Mutating a nanobody against the growth inhibitor PemK

The surface of PemK covered by this nanobody was mostly loop, with a few strand residues alongside, and it mixed exposed backbone with polar and hydrophobic side chains. PemK, here from Pseudomonadota, is the toxin of a bacterial toxin-antitoxin pair.

Target sequence: MTVRGDLVTVSLQGDYGKPRPALIIQSNLLAELESVIVCPITSELRNALFRITIEPDLSNGLQALSQVMADKIATIPRAKIGKTFGRIDDERMRAVERALVLVTGIA

Starting nanobody, 117 residues: QVQLQESGGGLVQPGGSLRLSCAASGSTISTNSVGWYRQAPGKQREPVAISFIGGITNYAEPVKGRFTISRDNAQNKVYLQMNSLKPEDTAVYYCWLRDVEDYSESWGQGTQVTVSS

Predicted structure:
Amino acid sequence: MTVRGDLVTVSLQGDYGKPRPALIIQSNLLAELESVIVCPITSELRNALFRITIEPDLSNGLQALSQVMADKIATIPRAKIGKTFGRIDDERMRAVERALVLVTGIA
Amino acid sequence: QVQLQESGGGLVQPGGSLRLSCAASGSTISTNSVGWYRQAPGKQREPVAISFIGGITNYAEPVKGRFTISRDNAQNKVYLQMNSLKPEDTAVYYCWLRDVEDYSESWGQGTQVTVSS
Repeated sequence: MTVRGDLVTVSLQGDYGKPRPALIIQSNLLAELESVIVCPITSELRNALFRITIEPDLSNGLQALSQVMADKIATIPRAKIGKTFGRIDDERMRAVERALVLVTGIA
Repeated sequence: QVQLQESGGGLVQPGGSLRLSCAASGSTISTNSVGWYRQAPGKQREPVAISFIGGITNYAEPVKGRFTISRDNAQNKVYLQMNSLKPEDTAVYYCWLRDVEDYSESWGQGTQVTVSS
């Protein structure tokens, strides 16, 4: 069962199924849907408003200094989610949420 | 296919030091997260120190300031320097590696560390 704030591996189509880290941002009220809304995570760092930097730690389970890409929101089938390897802390999640408001233009 | 082999455990008095070593084969430590977990009798296995890709390290609260993790990429080895050992540090210590590509985990067989008068 995946929960908002979980860090998971996802399999991307056309990339030979290599697992990539992603952050679950979907509301827990939508847990029964067969699709999941995520933000991809990358270790290819760059300076941008829509990128939230997370240092790896024992709780989040990321493997390297990483960024959540709030501008790359994706909906993926639940079957493409692999393992849950950690959770984002509250401070970083709030930063992601602020970036999502900005990226989606919600007034 | 990944094999991890620990060494350096033993019996030591409180306040003493030990250095654990882990030799890896079948995978390259420089491109993966590596570290140490421990399991005391009757308790769950818990993380102790992890060296992440890119040089970031993280330590469990009870060992901060006393334990230091390090790598030797040329020899494909991971070390845990344990100083100021306490009886609470008594456990089986396991070397751990998480593959960067698929997040699979590999474990060593464990080495016993006993801190006792």

All structures and effects on binding came from computer modelling, and none was measured. Residues are numbered sequentially along each chain, without an antibody numbering scheme. Each round mutated the parent sequence, meaning the best design up to that point, and was compared with it.

In the starting model, the target loop from P56 to L65 lay against the binder's CDR2. Binder F52 rested on target P56, D57, L62 and Q63, while binder P47, I50 and N58 gathered around target L58. Target Q63 formed hydrogen bonds with binder S33 in CDR1, I53 in CDR2 and D99 in CDR3. Also in CDR3, Y103 reached across to the target's strand residues T9 and F85.

The first round combined I53R and G54D in CDR2 with V100G in CDR3, and predicted affinity rose. Binder R53 kept the backbone hydrogen bond and packing that isoleucine had with target Q63, but gave up target A64. G54 had made no lasting contact, whereas D54 formed a backbone hydrogen bond with target Q63, lay against A64 and bonded to the backbone of L65. Binder position 100 only grazed Q63 before and after. Elsewhere, binder S33 gained a backbone bond to Q63, and R98 lost its bond to target G61. An aspartate is well suited to accepting a hydrogen bond from exposed backbone, which made D54 a plausible contributor, though this round could not separate the mutations. All three entered the parent sequence.

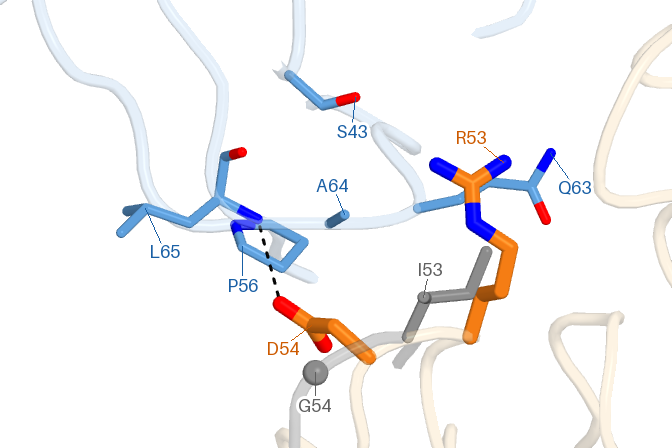
I53R and G54D near target Q63, A64 and L65, with old side chains in gray, new ones in orange and target residues in blue. The close-ups each come from a single predicted structure, whose polar contacts are dashed; only those that persist from model to model count as bonds in the text.

N32Y in CDR1, R53L in CDR2 and D102Y in CDR3 came next, and together they were expected to hurt. Binder Y32 lost the asparagine's faint contact with target Q63, L53 behaved much as arginine had, and Y102 settled against target K18 and P19. Binder R98 and G100 gained hydrogen bonds, but S33 and D54 lost their backbone bonds to Q63. The new contacts may not have repaid that loosening around Q63, although no single mutation could be blamed. The parent sequence was kept.

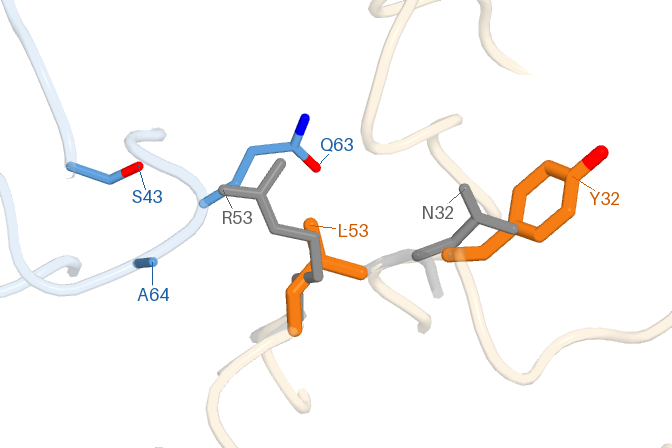
R53L and N32Y with target S43, Q63 and A64.

A variant carrying F52G, G100R and Y103I scored far below the parent sequence. The model could not place it reliably on the target, so there were no new contacts to read. It had lost both the binder's F52 ring, which covered the target loop, and the Y103 ring, which lay on target T9, Q63 and F85. It also carried a long, charged side chain where glycine had sat close to Q63. Any of these could have contributed.

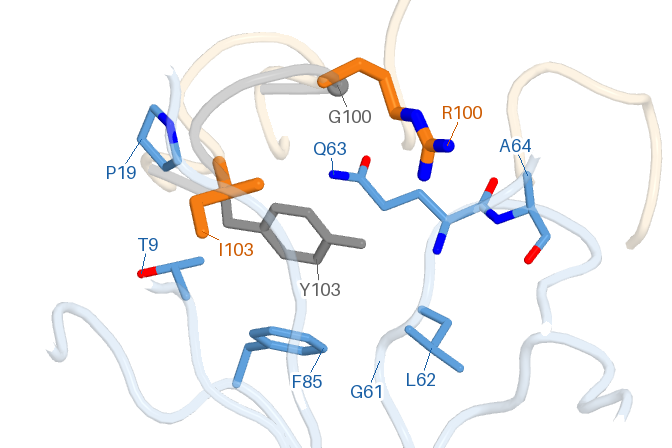
Y103I and G100R, with the variant laid onto the earlier design's pose, near target T9, Q63 and F85.

Y103V was then tried alone and was strongly disfavored by the calculation, again with no dependable bound structure. Valine is short and branches next to the backbone, so it probably could not span target T9, Q63 and F85 as the flat tyrosine ring had.

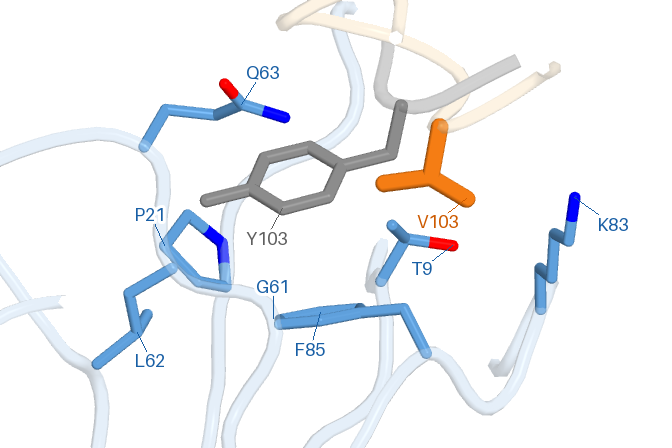
Y103V among target T9, P21, Q63 and F85.

With S33Q, G100F and D102I together, the nanobody was expected to be a much weaker binder. Its position on the target became uncertain. In the parent sequence, binder S33 held target Q63 through both its backbone and its small hydroxyl side chain, while G100 and D102 made only glancing contacts. Larger residues at 33 and 100 may have crowded Q63, but the effects of the three mutations could not be told apart.

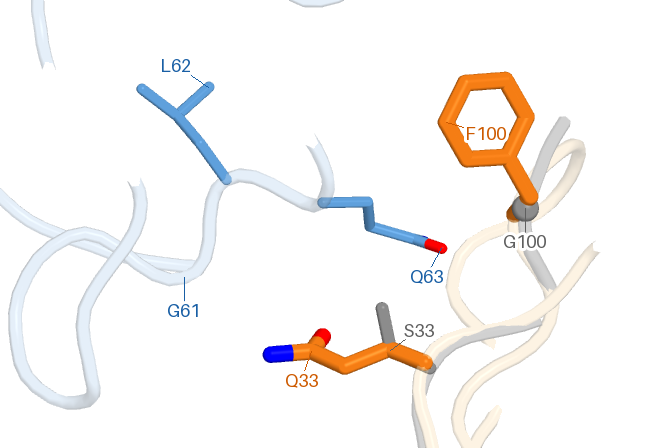
S33Q and G100F beside target G61, L62 and Q63.

Y103F lowered predicted affinity. Unlike the valine variant, it kept a defined place on the target, and the phenylalanine lay on target T9, Q63 and F85 as well as P21. The ring thus appeared sufficient to preserve the packing. The missing hydroxyl presumably mattered too, though the contacts did not show how.

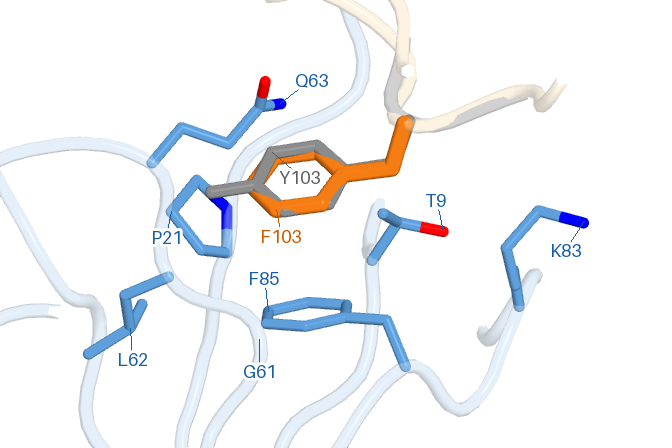
Y103F among target T9, P21, Q63 and F85.

The next round tested Y103I by itself, and it scored far below the parent sequence. No trustworthy complex emerged. Isoleucine is hydrophobic but offers no flat face to target T9, Q63 and F85. This mutation alone was therefore enough to cause a drop of the kind seen when it accompanied F52G and G100R, which left the effects of those two unknown.

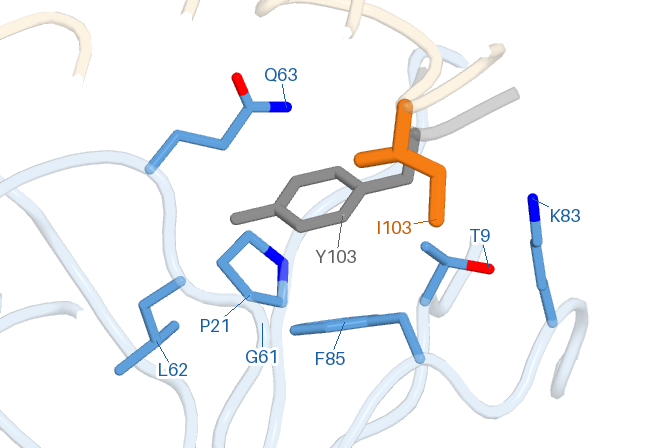
Y103I with target T9, P21, Q63 and F85.

I56P, in CDR2, was expected to hurt. The binder's isoleucine had rested on target P56, and the proline hardly reached it. Binder D54 lost its bond to the backbone of target L65, S33 lost its backbone bond to Q63, and P47 came off target L58. Binder R98 regained its bond to target G61 and E101 met target K18, but these did not compensate. Proline restricts the backbone and may have bent CDR2 away from its fit.

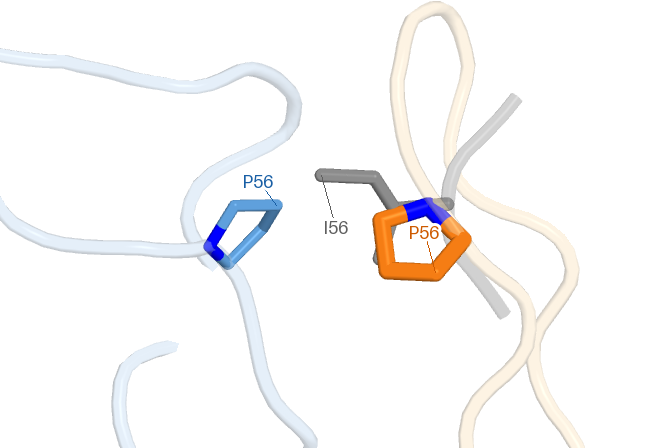
Binder mutation I56P opposite target P56.

The calculation also disfavored D54Y. The tyrosine still lay against target A64, but the hydrogen bonds from binder position 54 to the backbones of target Q63 and L65 were gone, and binder S33 no longer packed against Q63. A bulky ring seemed a poor replacement for a short acceptor next to exposed backbone.

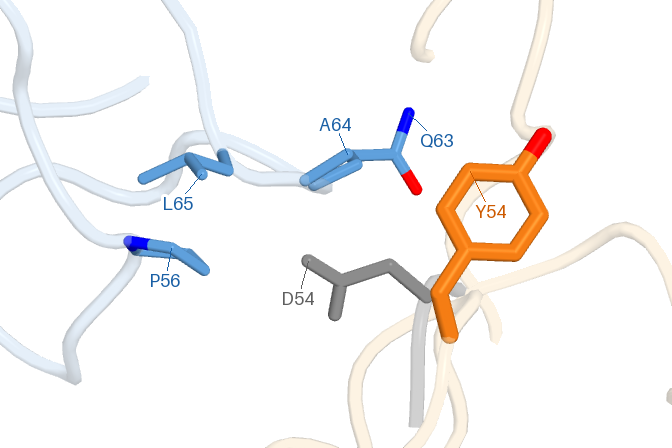
D54Y near target Q63, A64 and L65.

E105D, in CDR3, was expected to make a stronger binder. The glutamate had no consistent target contact, while the aspartate formed a salt bridge with target K83. Shortening the side chain by one carbon kept the charge and may have held it in a better position. Binder R98 recovered its hydrogen bond to the backbone of target G61, although its positive charge also came close to K83, a repulsion that the aspartate may have softened. D105 joined the parent sequence.

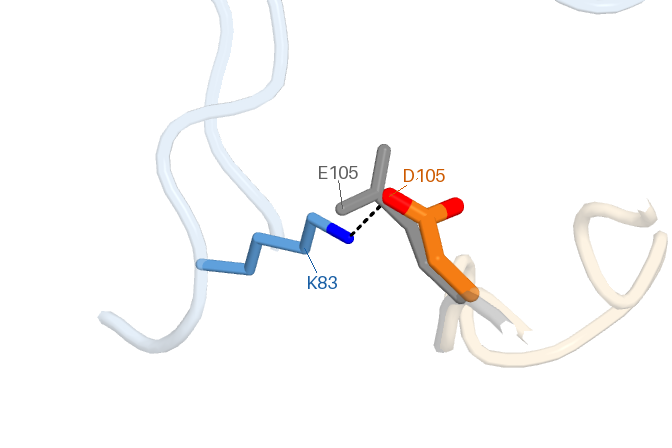
E105D and target K83.

Predicted affinity fell sharply with Y103L. In the updated parent sequence, binder Y103 lay on target T9, P21, Q63 and F85, and its backbone bonded to K83. With leucine, the model found no convincing way to seat the nanobody. Leucine does not branch next to the backbone as valine and isoleucine do, so the absent aromatic ring was the likelier common cause.

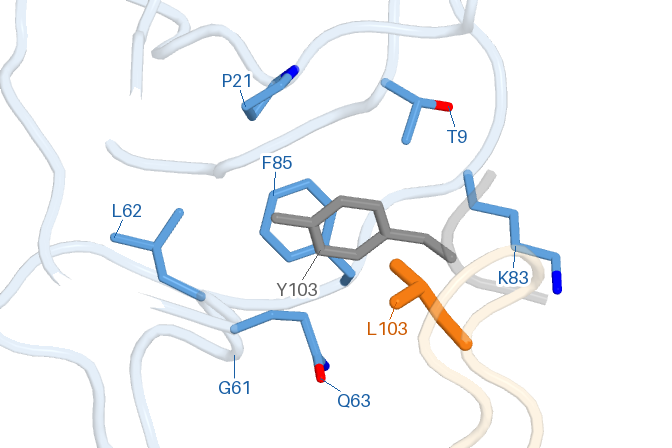
Y103L among target T9, P21, K83 and F85.

N58L, in CDR2, left predicted affinity about level. The binder's asparagine had touched target D57 and L58 and hydrogen bonded to the backbone of the latter. The new leucine kept only the contact with D57, and binder F52 slipped off target L62. These contacts appeared dispensable, or else were offset by something the contacts did not reveal. With no gain, the asparagine stayed.

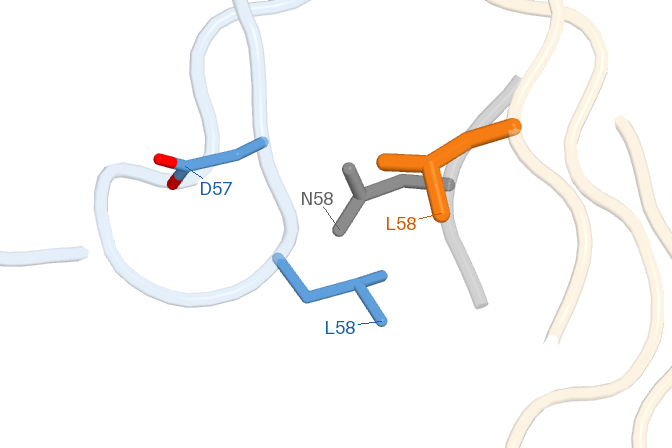
Binder mutation N58L beside target D57 and L58.

S33T scored below the parent sequence. Threonine reproduced the serine's hydrogen bonds and packing with target Q63, and the losses appeared elsewhere. Binder D54 lost its backbone bond to Q63, and binder N58 lost its bond to target L58. The added methyl group may have been enough to nudge CDR2 out of place.

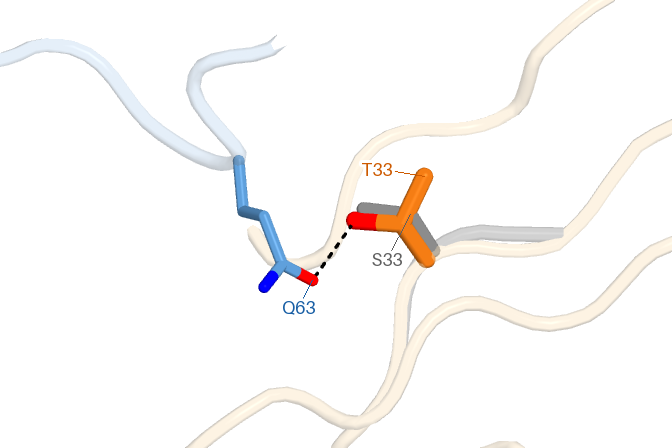
S33T next to target Q63.

The calculation was essentially indifferent to I50L. Both binder side chains lay against target L58, and the only loss was the contact between binder F52 and target L62. This hydrophobic patch seemed to accept either shape. I50 was retained.

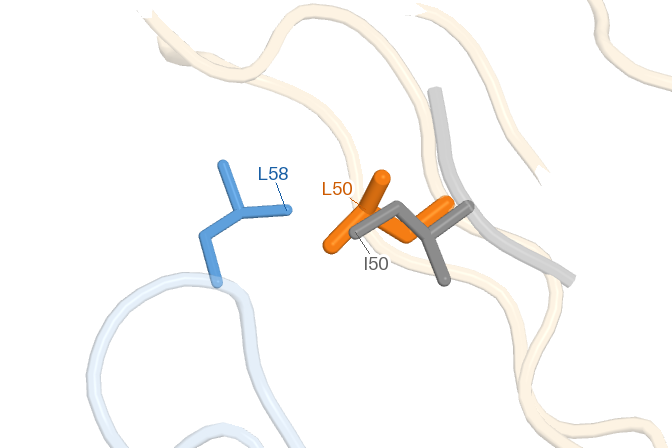
I50L against target L58.

With D54L, predicted affinity fell. Like tyrosine before it, leucine kept the contact with target A64 but lost the bonds to the backbones of Q63 and L65, and binder S33 lost its packing on Q63. Leucine is fairly close to aspartate in shape, so the two substitutions together pointed to the loss of hydrogen bonding more than to bulk alone.

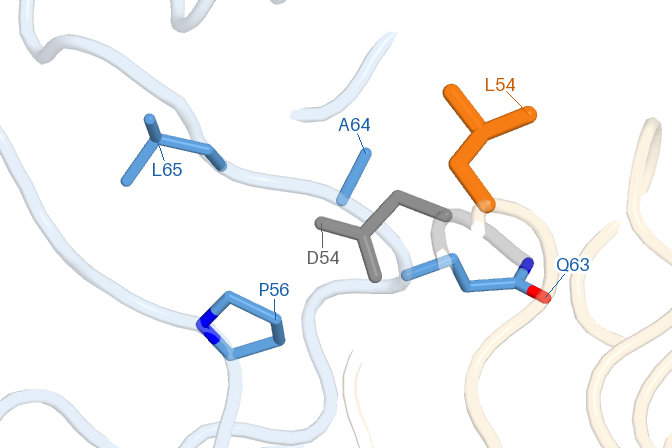
D54L near target Q63, A64 and L65.

S33H was expected to hurt badly. The variant had no reliable bound arrangement. Histidine can form hydrogen bonds, but its ring probably did not fit where the binder's serine met target Q63. That reading agreed with the milder penalty for threonine and with the large one for the variant containing S33Q.

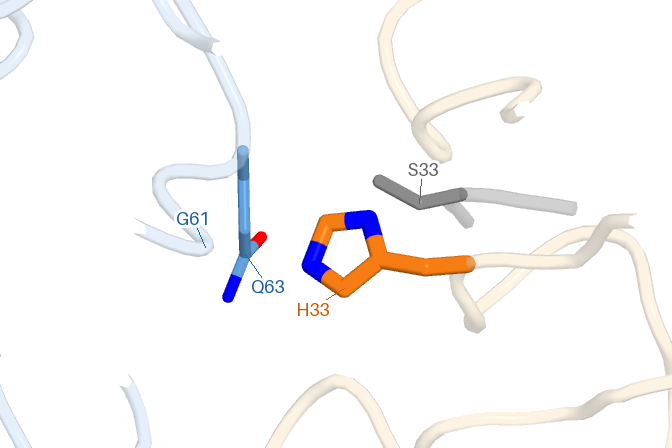
S33H with target G61 and Q63.

I56T was favored by the calculation. The threonine only brushed target P56, where the binder's isoleucine had packed against it. Binder S33 also lost its packing on target Q63, and F52 its contact with L62, so the contacts did not explain the gain. Since both proline and threonine loosened the contact with target P56, their opposite outcomes may have reflected threonine's greater backbone freedom or its better tolerance of solvent. T56 was carried into the parent sequence.

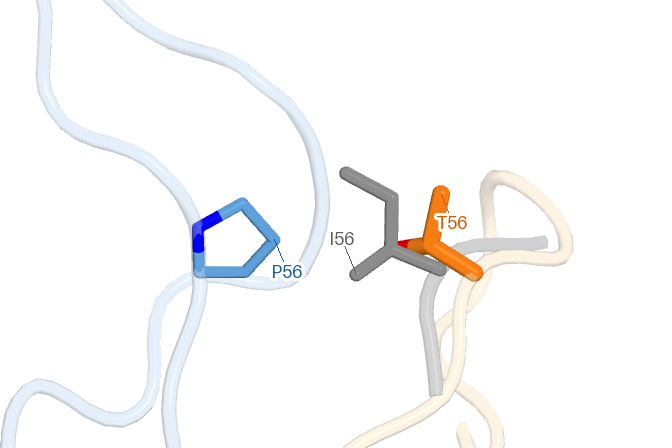
Binder mutation I56T opposite target P56.

R53F, R98A and Y103I in combination scored far below the parent sequence. The model could not settle on a complex. Binder R53 had lain against target Q63, and R98 had touched Q63 and bonded to G61. Alanine would have removed the repulsion between R98 and target K83, but any benefit was hidden. Y103I had already produced a large drop alone, so little could be concluded about the other two mutations.

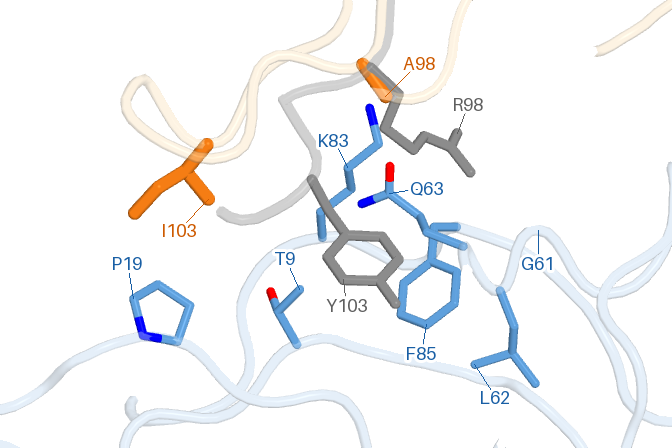
Y103I and R98A, with the variant laid onto the earlier design's pose, near target G61, Q63, K83 and F85.

The best design overall carried I53R, G54D, I56T, V100G and E105D. It was expected to be a much stronger binder than the starting nanobody, and its interface was modelled with confidence. In that model, binder E101 also formed a salt bridge with target K18, and D102 rested on target P19.

Final sequence: QVQLQESGGGLVQPGGSLRLSCAASGSTISTNSVGWYRQAPGKQREPVAISFRDGTTNYAEPVKGRFTISRDNAQNKVYLQMNSLKPEDTAVYYCWLRDGEDYSDSWGQGTQVTVSS

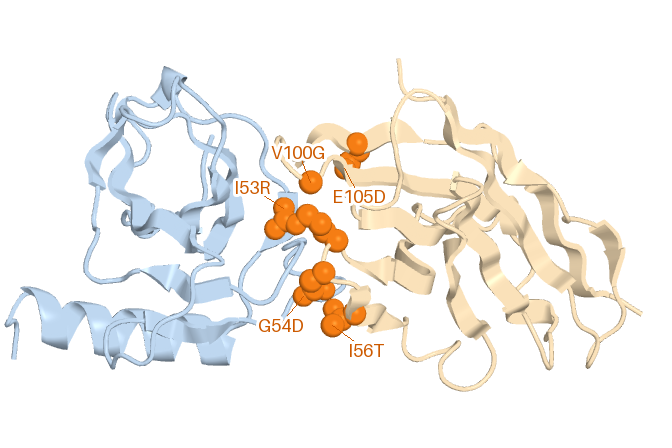
The whole final complex, with the target in pale blue, the binder in pale orange and the side chains that differ from the start as orange spheres.

Taken together, the predictions favored a binder that surrounded target Q63 with hydrogen bonds, here from binder S33, R53, D54 and D99, and laid an aromatic ring across target T9, P21, Q63 and F85. At binder position 103, tyrosine was preferred to phenylalanine, and both were far ahead of valine, isoleucine and leucine. Position 33 called for a small serine, position 54 for an aspartate able to bond to the target backbone, and position 105 for an aspartate facing target K83. Binder F52 covered the target loop, but was never tested alone. Positions 50 and 58, near target L58, each tolerated leucine, and position 56 did best with threonine. The changes the predictions argued against were removing the ring at 103, enlarging 33, making 54 hydrophobic and placing proline at 56.